The target is a DUF707 domain-containing protein from Neobacillus, and the sequence used here may be just one domain of it.

Target sequence: MNKIEKNRYLLVCRAGDNSLHKSWIEPKDYKNFDLLIDYYGDKPELFVNDGDFYYQNKGPRWPGHYNLLNNLGDFFFKYDAVCFIADDIYTNACTISKMFDLFSAHDLWLAQPALTRDSFFSHNITLENPLYILRYTNYVEIMVPIFSSYALKMCWETFGKVKSGWGLDFLWPILLDNPTNKISVLDSVSVKHTRPVKKGNLYKSLNVSPFEELKKILKEYNLKIKKIEYGGIHRLH

The site centres on an exposed strand, Phe53 to Asn57, with the helical residues Leu72 and Phe75 beside it and charged and polar groups around its rim. The binder is a 77-residue miniprotein that lays its first strand along the target's.

Starting binder: MISPLWDRKNDELIIFVNVDSLTEEEFEELLRFLRSNPAEKKEVDEDKIVFRLRIKGQRILQILYFKDSERARRVLS

The two are predicted to dock like this:
């Protein structure tokens, strides 16, 4: 849309006061994505100039992403890919831009960057595997998912189903009809997850167990937890 | 809950409204707002109307989504 100047890709962050997003726009010479900062804290001037777009929306991360998509209409669907990045990810603009380029070059629907081995992590499948450029999987975590426009259209209404986000990542591959070569962990682009999983005060304040929400999603959609690697594209040496 | 999206590069406030989801009172408030702030430019597409406004020097892009042609006609009149 010529009324909204934009890059090909969008990076979306629900940012709290300790967000790491400032490093994501450096170096400025290579940045193929717009940054939308959706600030949920109580200091409205704190990050107003940090991204390409600024929004304010209270609440938990994944319901907040749902509200953002619901409120902004077709804004998101004009991007070729949209990545929802947790605010505790350490990375840079070069890595993020390569991530998007790799995603598009391989015609993927849903992906994530690999996690560095010194990250806080939940699932071994997400850790960087140096043998691959990328691995095809049936699983991408809620931490840093990248959606094609198609995948976003198919999946975005799920973002509000649970407060913790737990369970959504098992649901998305099902909604995409379990492809064997469209869902991926991108091993050649890794990022660092810098904070422990499941230990934020948000879950305590919500008075909701992430495990109970996971059980609810698995039951509602009759899902079984099964993470699969279908192979991948090996690095050339 | 209608926060504006700030487009920093263009210094533009973007306000998205699903016109069909408004109560009649809310819709009449929207009409009064548009009447009180005549657009510098208006664009009409199949399912949306875009108003380019300026209020106290701030550019505003008001985007109205609709399926109800009667409300669209009232906005355009």
């Amino acid at each position: 849309m010529n009324k909204i100047e934009k890059n090909r890709y969008l990076l979306v962050c629900r940012a709290g006061d300790n967000s790491l997003h400032k490093s994501w726009i450096e170096p400025k010479d290579y940045k193929n994505f717009d940054l939308l900062i959706d600030y949920y804290g109580d200091k409205p001037e704190l990050f107003v100039n940090d991204g390409d777009f600024y929004y304010q929306n209270k609440g938990p991360r994944w319901p907040g992403h749902y509200n953002l998509l619901n409120n902004l209409g077709d804004f998101f669907f004009k991007y070729d890919a949209v990545c929802f990045i947790a605010d505790d990810i350490y990375t840079n603009a070069c890595t993020i831009s390569k991530m998007f380029d790799l995603f598009s070059a391989h015609d993927l629907w849903l992906a994530q960057p690999a996690l560095t081995r010194d990250s806080f992590f939940s699932h071994n499948i997400t850790l960087e595997n140096p043998l691959y450029i990328l691995r095809y999987t049936n699983y991408v975590e809620i931490m840093v998912p990248i959606f094609s426009s198609y995948a976003l259209k198919m999946c975005w209404e799920t973002f509000g189903k649970v407060k913790s986000g737990w369970g959504l990542d098992f649901l998305w591959p099902i909604l995409l009809d379990n492809p064997t070569n469209k869902i991926s962990v991108l091993d050649s682009v890794s990022v660092k997850h810098t904070r422990p999983v499941k230990k934020g005060n948000l879950y305590k304040s919500l008075n909701v167990s992430p495990f109970e929400e996971l059980k609810k999603i698995l039951k509602e959609y009759n899902l079984k937890i099964k993470k699969i690697e279908y192979g991948g594209i090996h690095r050339l040496h | 809950m209608i926060s504006p999206l700030w487009d920093r590069k263009n210094d533009e406030l973007i306000i998205f409204v699903n016109v069909d989801s408004l109560t009649e009172e809310e819709f009449e408030e929207l009409l009064r707002f548009l009447r009180s702030n005549p657009a510098e430019k208006k664009e009409v597409d199949e399912d949306k109307i875009v108003f380019r406004l300026r209020i106290k020097g701030q550019r505003i892009l008001q985007i109205l989504y609709f399926k109800d042609s009667e409300r669209a006609r009232r906005v355009l009149s």

All structures and outcomes here are computed predictions, and none has been measured. Each round makes replacements in the reference, the best binder so far, and is compared with it.

## Round 1

Asn10Lys/Leu64Phe/Tyr65Gln changes a loop and the second helix. Asn10 grazes target Glu5, Leu64 has no stable partner, and Tyr65 lies against target Gly73 and hydrogen-bonds to Asp74. Predicted affinity is essentially unchanged, so the reference stays. Gln65 loses those bonds and neither other replacement makes firm contact, suggesting that the tyrosine contributes little.

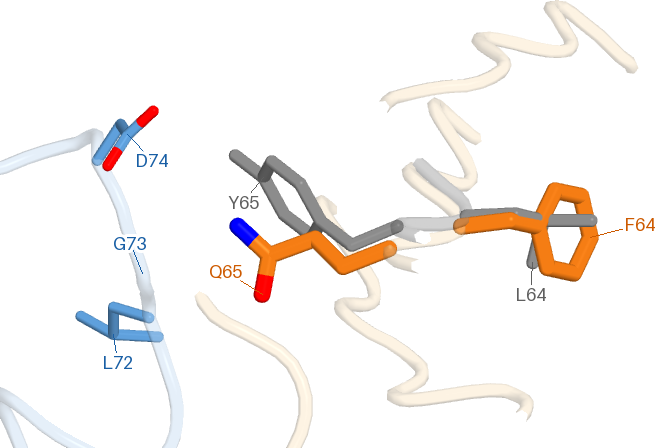
Tyr65Gln and Leu64Phe with target Leu72, Gly73 and Asp74; old side chains are gray, new ones orange and target residues blue. Only one of the repeated predictions is pictured each time, with dashes for its possible hydrogen bonds; the text follows the consensus of the predictions, so the two can differ.

## Round 2

Asp7Lys/Glu43Lys reverses charges on the first and third strands, where Asp7 rests on target Phe53 and Glu43 pairs with target Lys3. The modelled interaction gets much weaker, with no reliable placement of the binder. A lysine facing Lys3 could turn attraction into repulsion, though either replacement may be responsible.

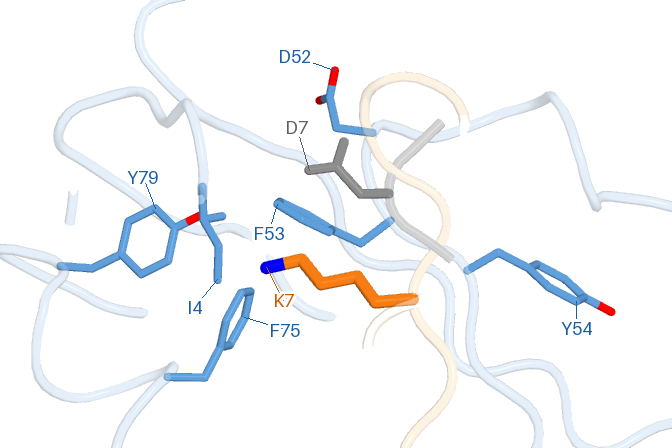
Asp7Lys overlaid on the reference pose, near target Asp52, Phe53 and Tyr54.

## Round 3

Asn10Phe/Arg52Phe puts aromatic rings in place of the loop asparagine near target Glu5 and a fourth-strand arginine touching target Lys3. The result is a large predicted loss, and the binding mode becomes uncertain. The old contacts do not explain this, since removing a like-charge pairing would ordinarily help.

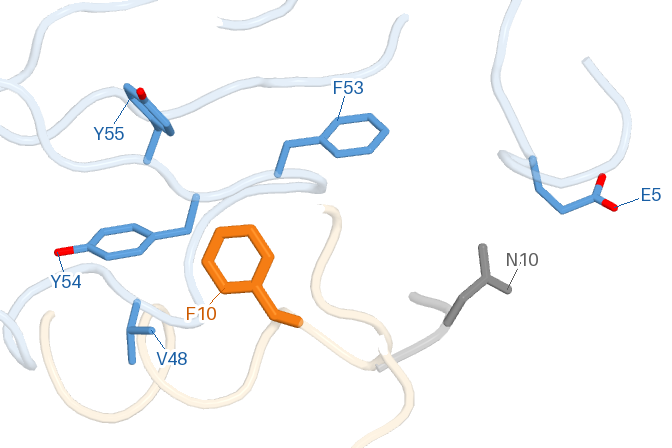
Asn10Phe overlaid on the reference pose, with target Glu5, Phe53 and Tyr54.

## Round 4

Glu43Arg/Lys48Leu alters the salt bridges from Glu43 to target Lys3 and from fourth-strand Lys48 to target Asp74. The variant is predicted to bind far more weakly and cannot be docked with confidence. Neither new side chain can form the old ion pair, which may be the cause.

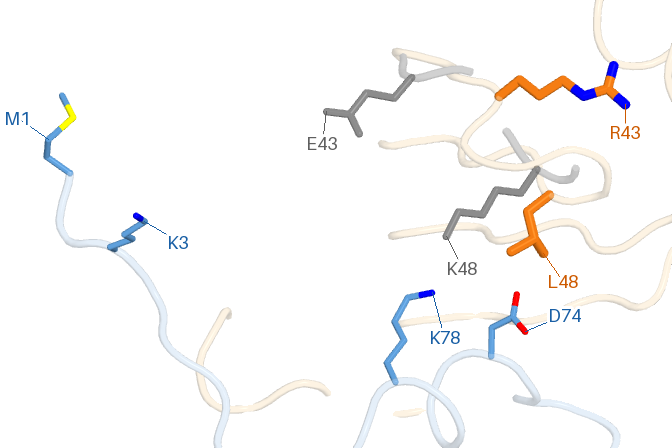
Lys48Leu and Glu43Arg with target Lys3, Asp74 and Lys78.

## Round 5

Gly57Pro/Lys67Gln changes second-helix residues that have no lasting contact with the target. Predicted affinity increases greatly, and this becomes the reference.

Neither new residue engages the target, but the pose shifts. Binder Ser3 now hydrogen-bonds to target Tyr55, and binder Lys9 pairs with target Asp34. Binder Lys48 leaves target Asp74 for Asn70 and Asn71, while binder Tyr65 moves to target Pro44 and Glu45. The effect appears indirect, perhaps through proline restricting the backbone, though the replacements cannot be separated.

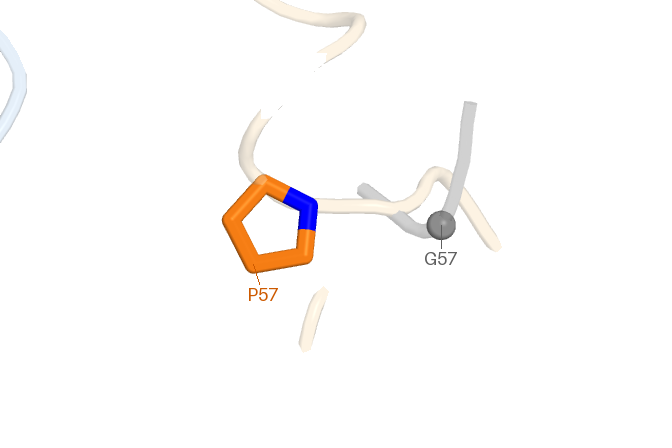
Gly57Pro with the old binder overlaid on the new pose and no target residue near enough to draw.

## Round 6

Pro4Val/Leu5Val/Asp7Ala/Glu12Ala reworks the first two strands. Leu5 sits among target Leu36, Phe53, Tyr55, Leu72 and Phe75. Asp7 rests on target Phe53, while Pro4 skims Tyr54 and Tyr55 and Glu12 skims Lys3. The variant comes out far behind in the prediction. Ala7 keeps its contact, but Val5 no longer reaches target Leu36 or Phe75, so an underfilled hydrophobic pocket is a plausible contributor.

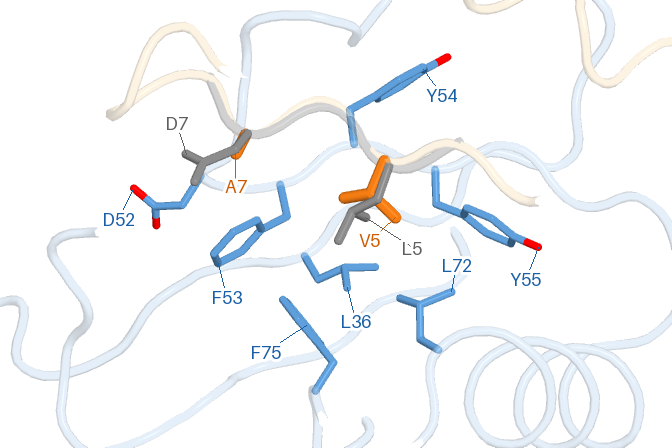
Leu5Val and Asp7Ala with target Leu36, Phe53, Tyr55, Leu72 and Phe75.

## Round 7

Leu5Lys/Arg54Lys/Tyr65Trp changes the pocket leucine, a fourth-strand arginine with no stable partner, and the tyrosine beside target Pro44 and Glu45. Predicted affinity drops sharply, leaving no trustworthy arrangement. Lys5 is the likeliest cause, because burying a charge among hydrophobic side chains is costly.

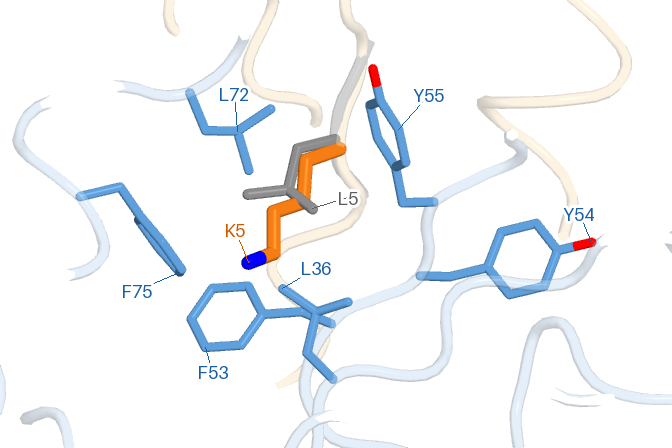
Leu5Lys overlaid on the reference pose, among target Leu36, Phe53, Leu72 and Phe75.

## Round 8

Trp6Asn/Lys48Trp/Arg54Gln/Tyr65Phe spans both sheet and helix. Trp6 lies against target Tyr54 and pairs with its backbone, Lys48 contacts target Asn70 and Asn71, Arg54 is free, and Tyr65 bonds to target Glu45. The predicted loss is large, and the model settles on no clear complex. Asparagine offers less surface and favors strands less than tryptophan, so it may loosen the pairing, but it is not tested alone.

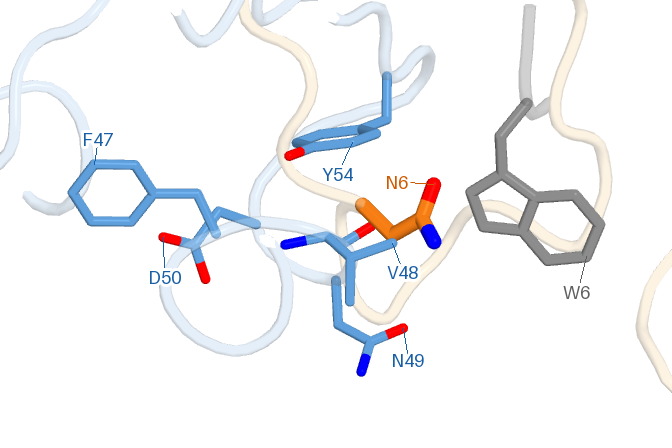
Trp6Asn overlaid on the reference pose, near target Val48, Asn49 and Tyr54.

## Round 9

Ser3Asp/Leu5Val/Asp7Ile/Arg8Tyr rewrites the first strand and following loop. Ser3 bonds to target Tyr55, Leu5 fills the pocket, Asp7 touches target Phe53, and Arg8 bonds to the backbones of target Asn49, Gly51 and Asp52. The modelled interaction gets far weaker and its geometry is unresolved. Valine may again underfill the pocket, and tyrosine cannot reproduce arginine's spread of hydrogen-bond donors.

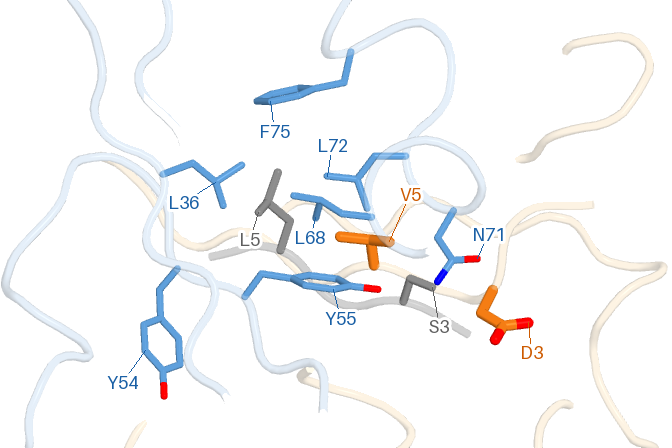
Leu5Val and Ser3Asp overlaid on the reference pose, with target Leu36, Tyr55, Leu72 and Phe75.

## Round 10

Leu64Thr/Tyr65Arg makes the second helix more polar where Leu64 meets target Tyr54 and Tyr65 meets target Pro44 and Glu45. Predicted affinity decreases. Thr64 only brushes target Pro44 and Gln56, and Arg65 finds no lasting partner. The helix probably needs more nonpolar surface against the target.

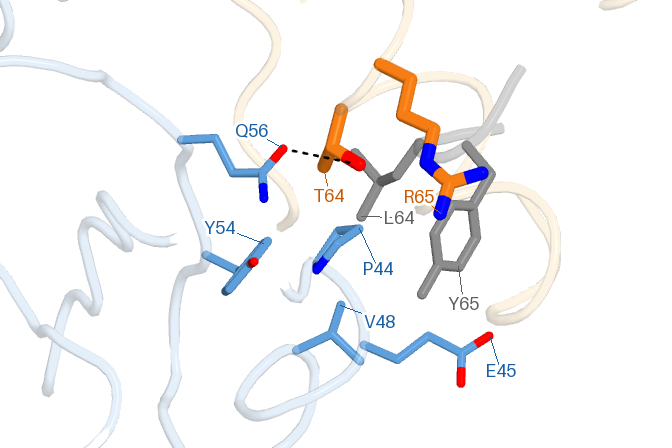
Leu64Thr and Tyr65Arg with target Pro44, Glu45, Tyr54 and Gln56.

## Round 11

Lys9Arg/Asp45Lys/Leu64Phe/Tyr65Gln combines the same helix positions with changes to charged residues. Loop Lys9 pairs with target Asp34 and Asp52, and third-strand Asp45 sits near the like-charged target Asp74. This design is predicted to bind more tightly and becomes the reference.

Arg9 keeps the salt bridges, and Lys45 forms one with target Asp74, despite nearby Lys78. Phe64 covers target Tyr54 and Gln56 and bonds through its backbone to Gln56, while Gln65 retains target Pro44. Relieved repulsion and broader packing may both help. The same helix replacements accompanied no change in round 1, before the pose shifted.

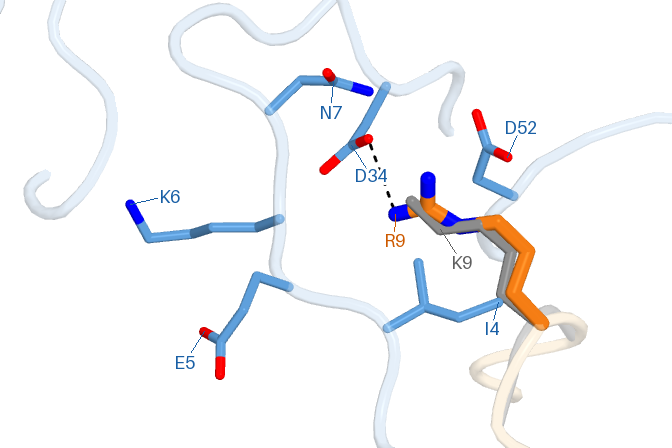
Lys9Arg with target Ile4, Asp34 and Asp52.

## Round 12

Asn18Phe/Ile60Leu changes lightly engaged residues: second-strand Asn18 near target Asn70 and Asn71, and helical Ile60 near target Val48. The prediction puts it behind the reference. Phe18 now presses against target Asn71 and Leu60 against Val48, but binder Leu5 loses target Leu36 and binder Lys45 loses its salt bridge. Extra contact at the edges may pull the binder from better ones.

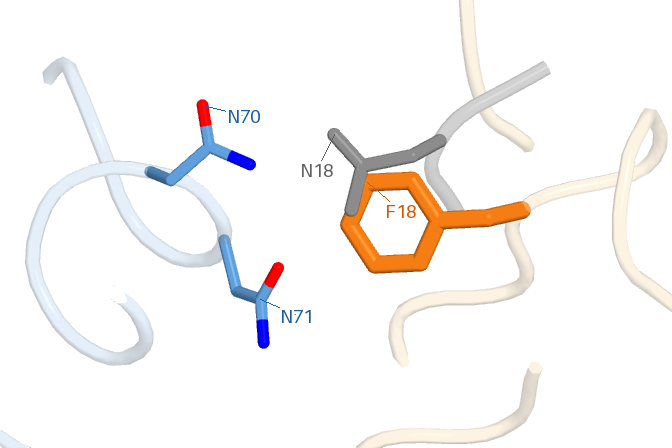
Asn18Phe with target Asn70 and Asn71.

## Round 13

Leu5Arg/Phe64Arg/Asp68Asn changes the pocket leucine, the ring on target Tyr54 and Gln56, and a helical aspartate lying between target Asp42 and Lys58. The variant is predicted to bind much more weakly, with no dependable orientation. Charges at hydrophobic contacts are the probable cause, echoing Leu5Lys.

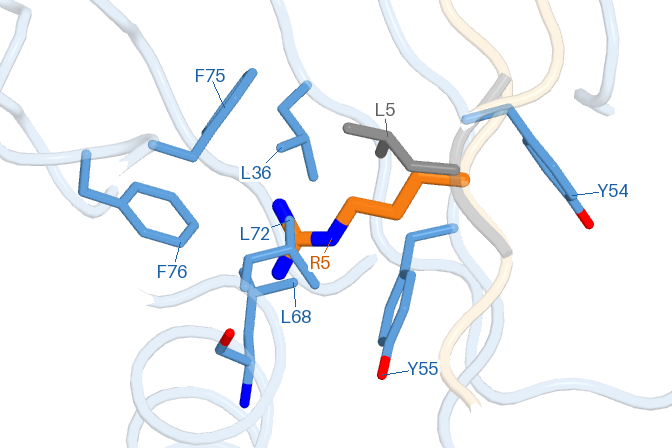
Leu5Arg overlaid on the reference pose, among target Leu36, Tyr55, Leu72 and Phe75.

## Round 14

Ser3Asp/Glu12Asp/Leu61Trp alters Ser3, bonded to target Tyr55, Glu12, paired with target Lys3, and helical Leu61, seated on target Pro44 and Glu45. A large predicted loss follows. Asp12 keeps its salt bridge, but Asp3 loses the hydrogen bond and Trp61 loses target Pro44. Binder Gln67 also releases target Gln56, suggesting that the bulky indole displaces the helix.

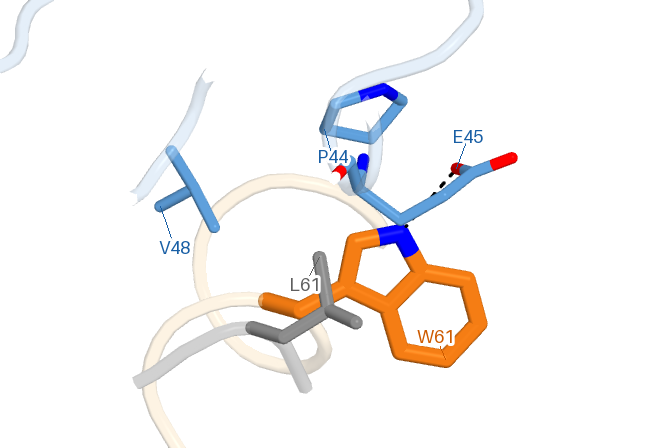
Leu61Trp with target Pro44, Glu45 and Val48.

## Round 15

Pro4Ile/Leu5Phe/Phe16Tyr/Phe64Val reshapes the hydrophobic contacts. Pro4 skims target Tyr54 and Tyr55, Leu5 occupies the pocket, second-strand Phe16 touches target Leu72, and Phe64 covers target Tyr54 and Gln56. Predicted affinity decreases steeply. Ile4 adds backbone pairing with target Gln56, and Tyr16 reaches target Tyr55 and Asn71. However, Phe5 misses target Leu36 and Val64 leaves Tyr54, so poorer fit at those positions may outweigh the additions.

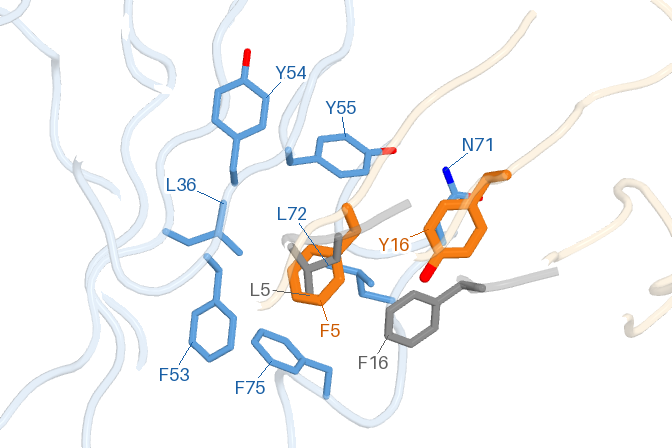
Leu5Phe and Phe16Tyr with target Leu36, Tyr55, Asn71, Leu72 and Phe75.

## Round 16

Ser3Arg/Arg9Lys changes the serine bonded to target Tyr55 and the arginine paired with target Asp34 and Asp52. The modelled interaction gets weaker. Arg3 bonds to target Asn57 instead, and Lys9 keeps its salt bridges but lies near positively charged target Lys31. Binder Lys45 also loses target Asp74. Lysine served at position 9 earlier, which casts some suspicion on the long Arg3.

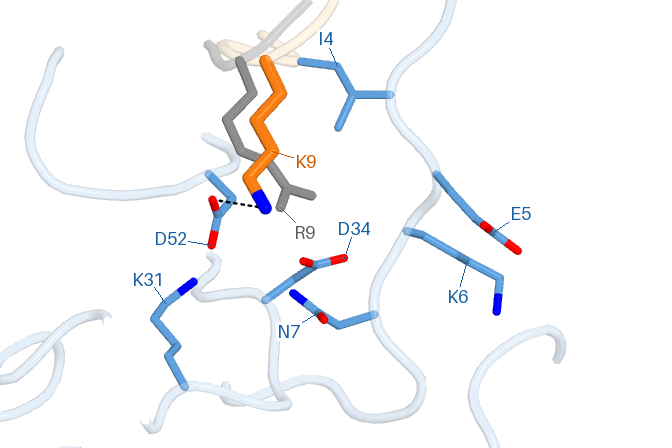
Arg9Lys with target Lys31, Asp34 and Asp52.

## Round 17

Pro4Leu/Asp68Asn/Ser69Arg changes the proline skimming target Tyr54 and Tyr55, the aspartate attracted to target Lys58 but repelled by Asp42, and a helical serine with no stable contact. The variant comes out ahead in the prediction and is the new reference. Leu4 remains lightly engaged and Arg69 stays free, while Asn68 hydrogen-bonds to target Gln56. A neutral amide may suit this mixed-charge patch, although leucine could also favor the strand.

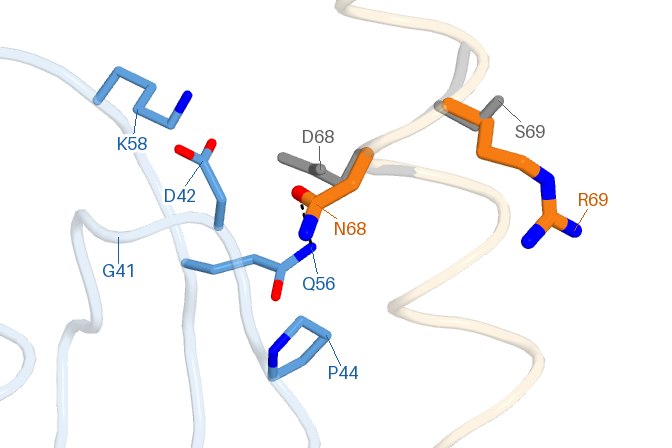
Asp68Asn and Ser69Arg with target Asp42, Gln56 and Lys58.

## Round 18

Lys48Phe/Arg52Phe changes the fourth strand, where Lys48 bonds to the backbone of target Asn70 and touches Asn71 and Gly73, and Arg52 sits near target Lys3. The two designs are about level in the prediction, and the reference stays. Phe48 keeps the packing without the bond, while Phe52 has no lasting partner. This tolerance points toward Asn10Phe as the trouble in round 3, though the reference differed.

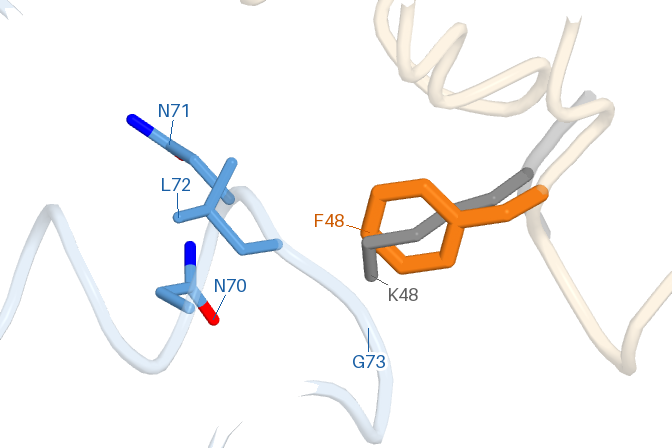
Lys48Phe with target Asn70, Asn71 and Gly73.

## The resulting design

The best design is that of round 17, which also carries the replacements from rounds 5 and 11. It is predicted to bind far more tightly than the starting binder, with a confidently modelled interface.

Final binder: MISLLWDRRNDELIIFVNVDSLTEEEFEELLRFLRSNPAEKKEVKEDKIVFRLRIKPQRILQIFQFQNRERARRVLS

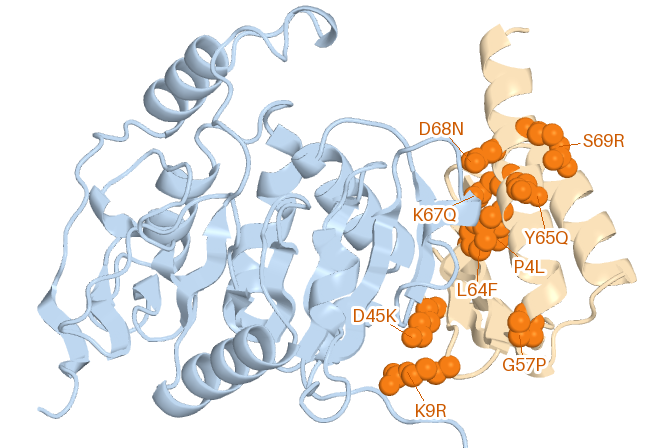
The final complex, with the target pale blue, the binder pale orange and side chains that differ from the start as orange spheres.

The predictions favor a binder strand paired with the target's edge, with Trp6 bonded to target Tyr54 and Arg8 to the Asn49 to Asp52 backbone. They favor leucine at binder position 5, in the pocket of target Leu36, Phe53, Tyr55, Leu72 and Phe75, and a small hydroxyl at position 3 for target Tyr55. Around this core, they favor positive side chains at binder positions 9, for target Asp34 and Asp52, and 45, for target Asp74, plus an acid facing target Lys3.

On the binder's second helix, the preferred pattern is Pro57, Leu61 against target Pro44, Phe64 over target Tyr54, and the amides Gln67 and Asn68 bonded to target Gln56. Binder positions 48, 52 and 65 appear more permissive.

Every replacement was made in combination, so individual preferences remain inferences. The predictions argue against a charged, shorter or aromatic residue at binder position 5, a charge at 3, a positive residue at 43, a bulky ring at 61, and a small or charged side chain at 64.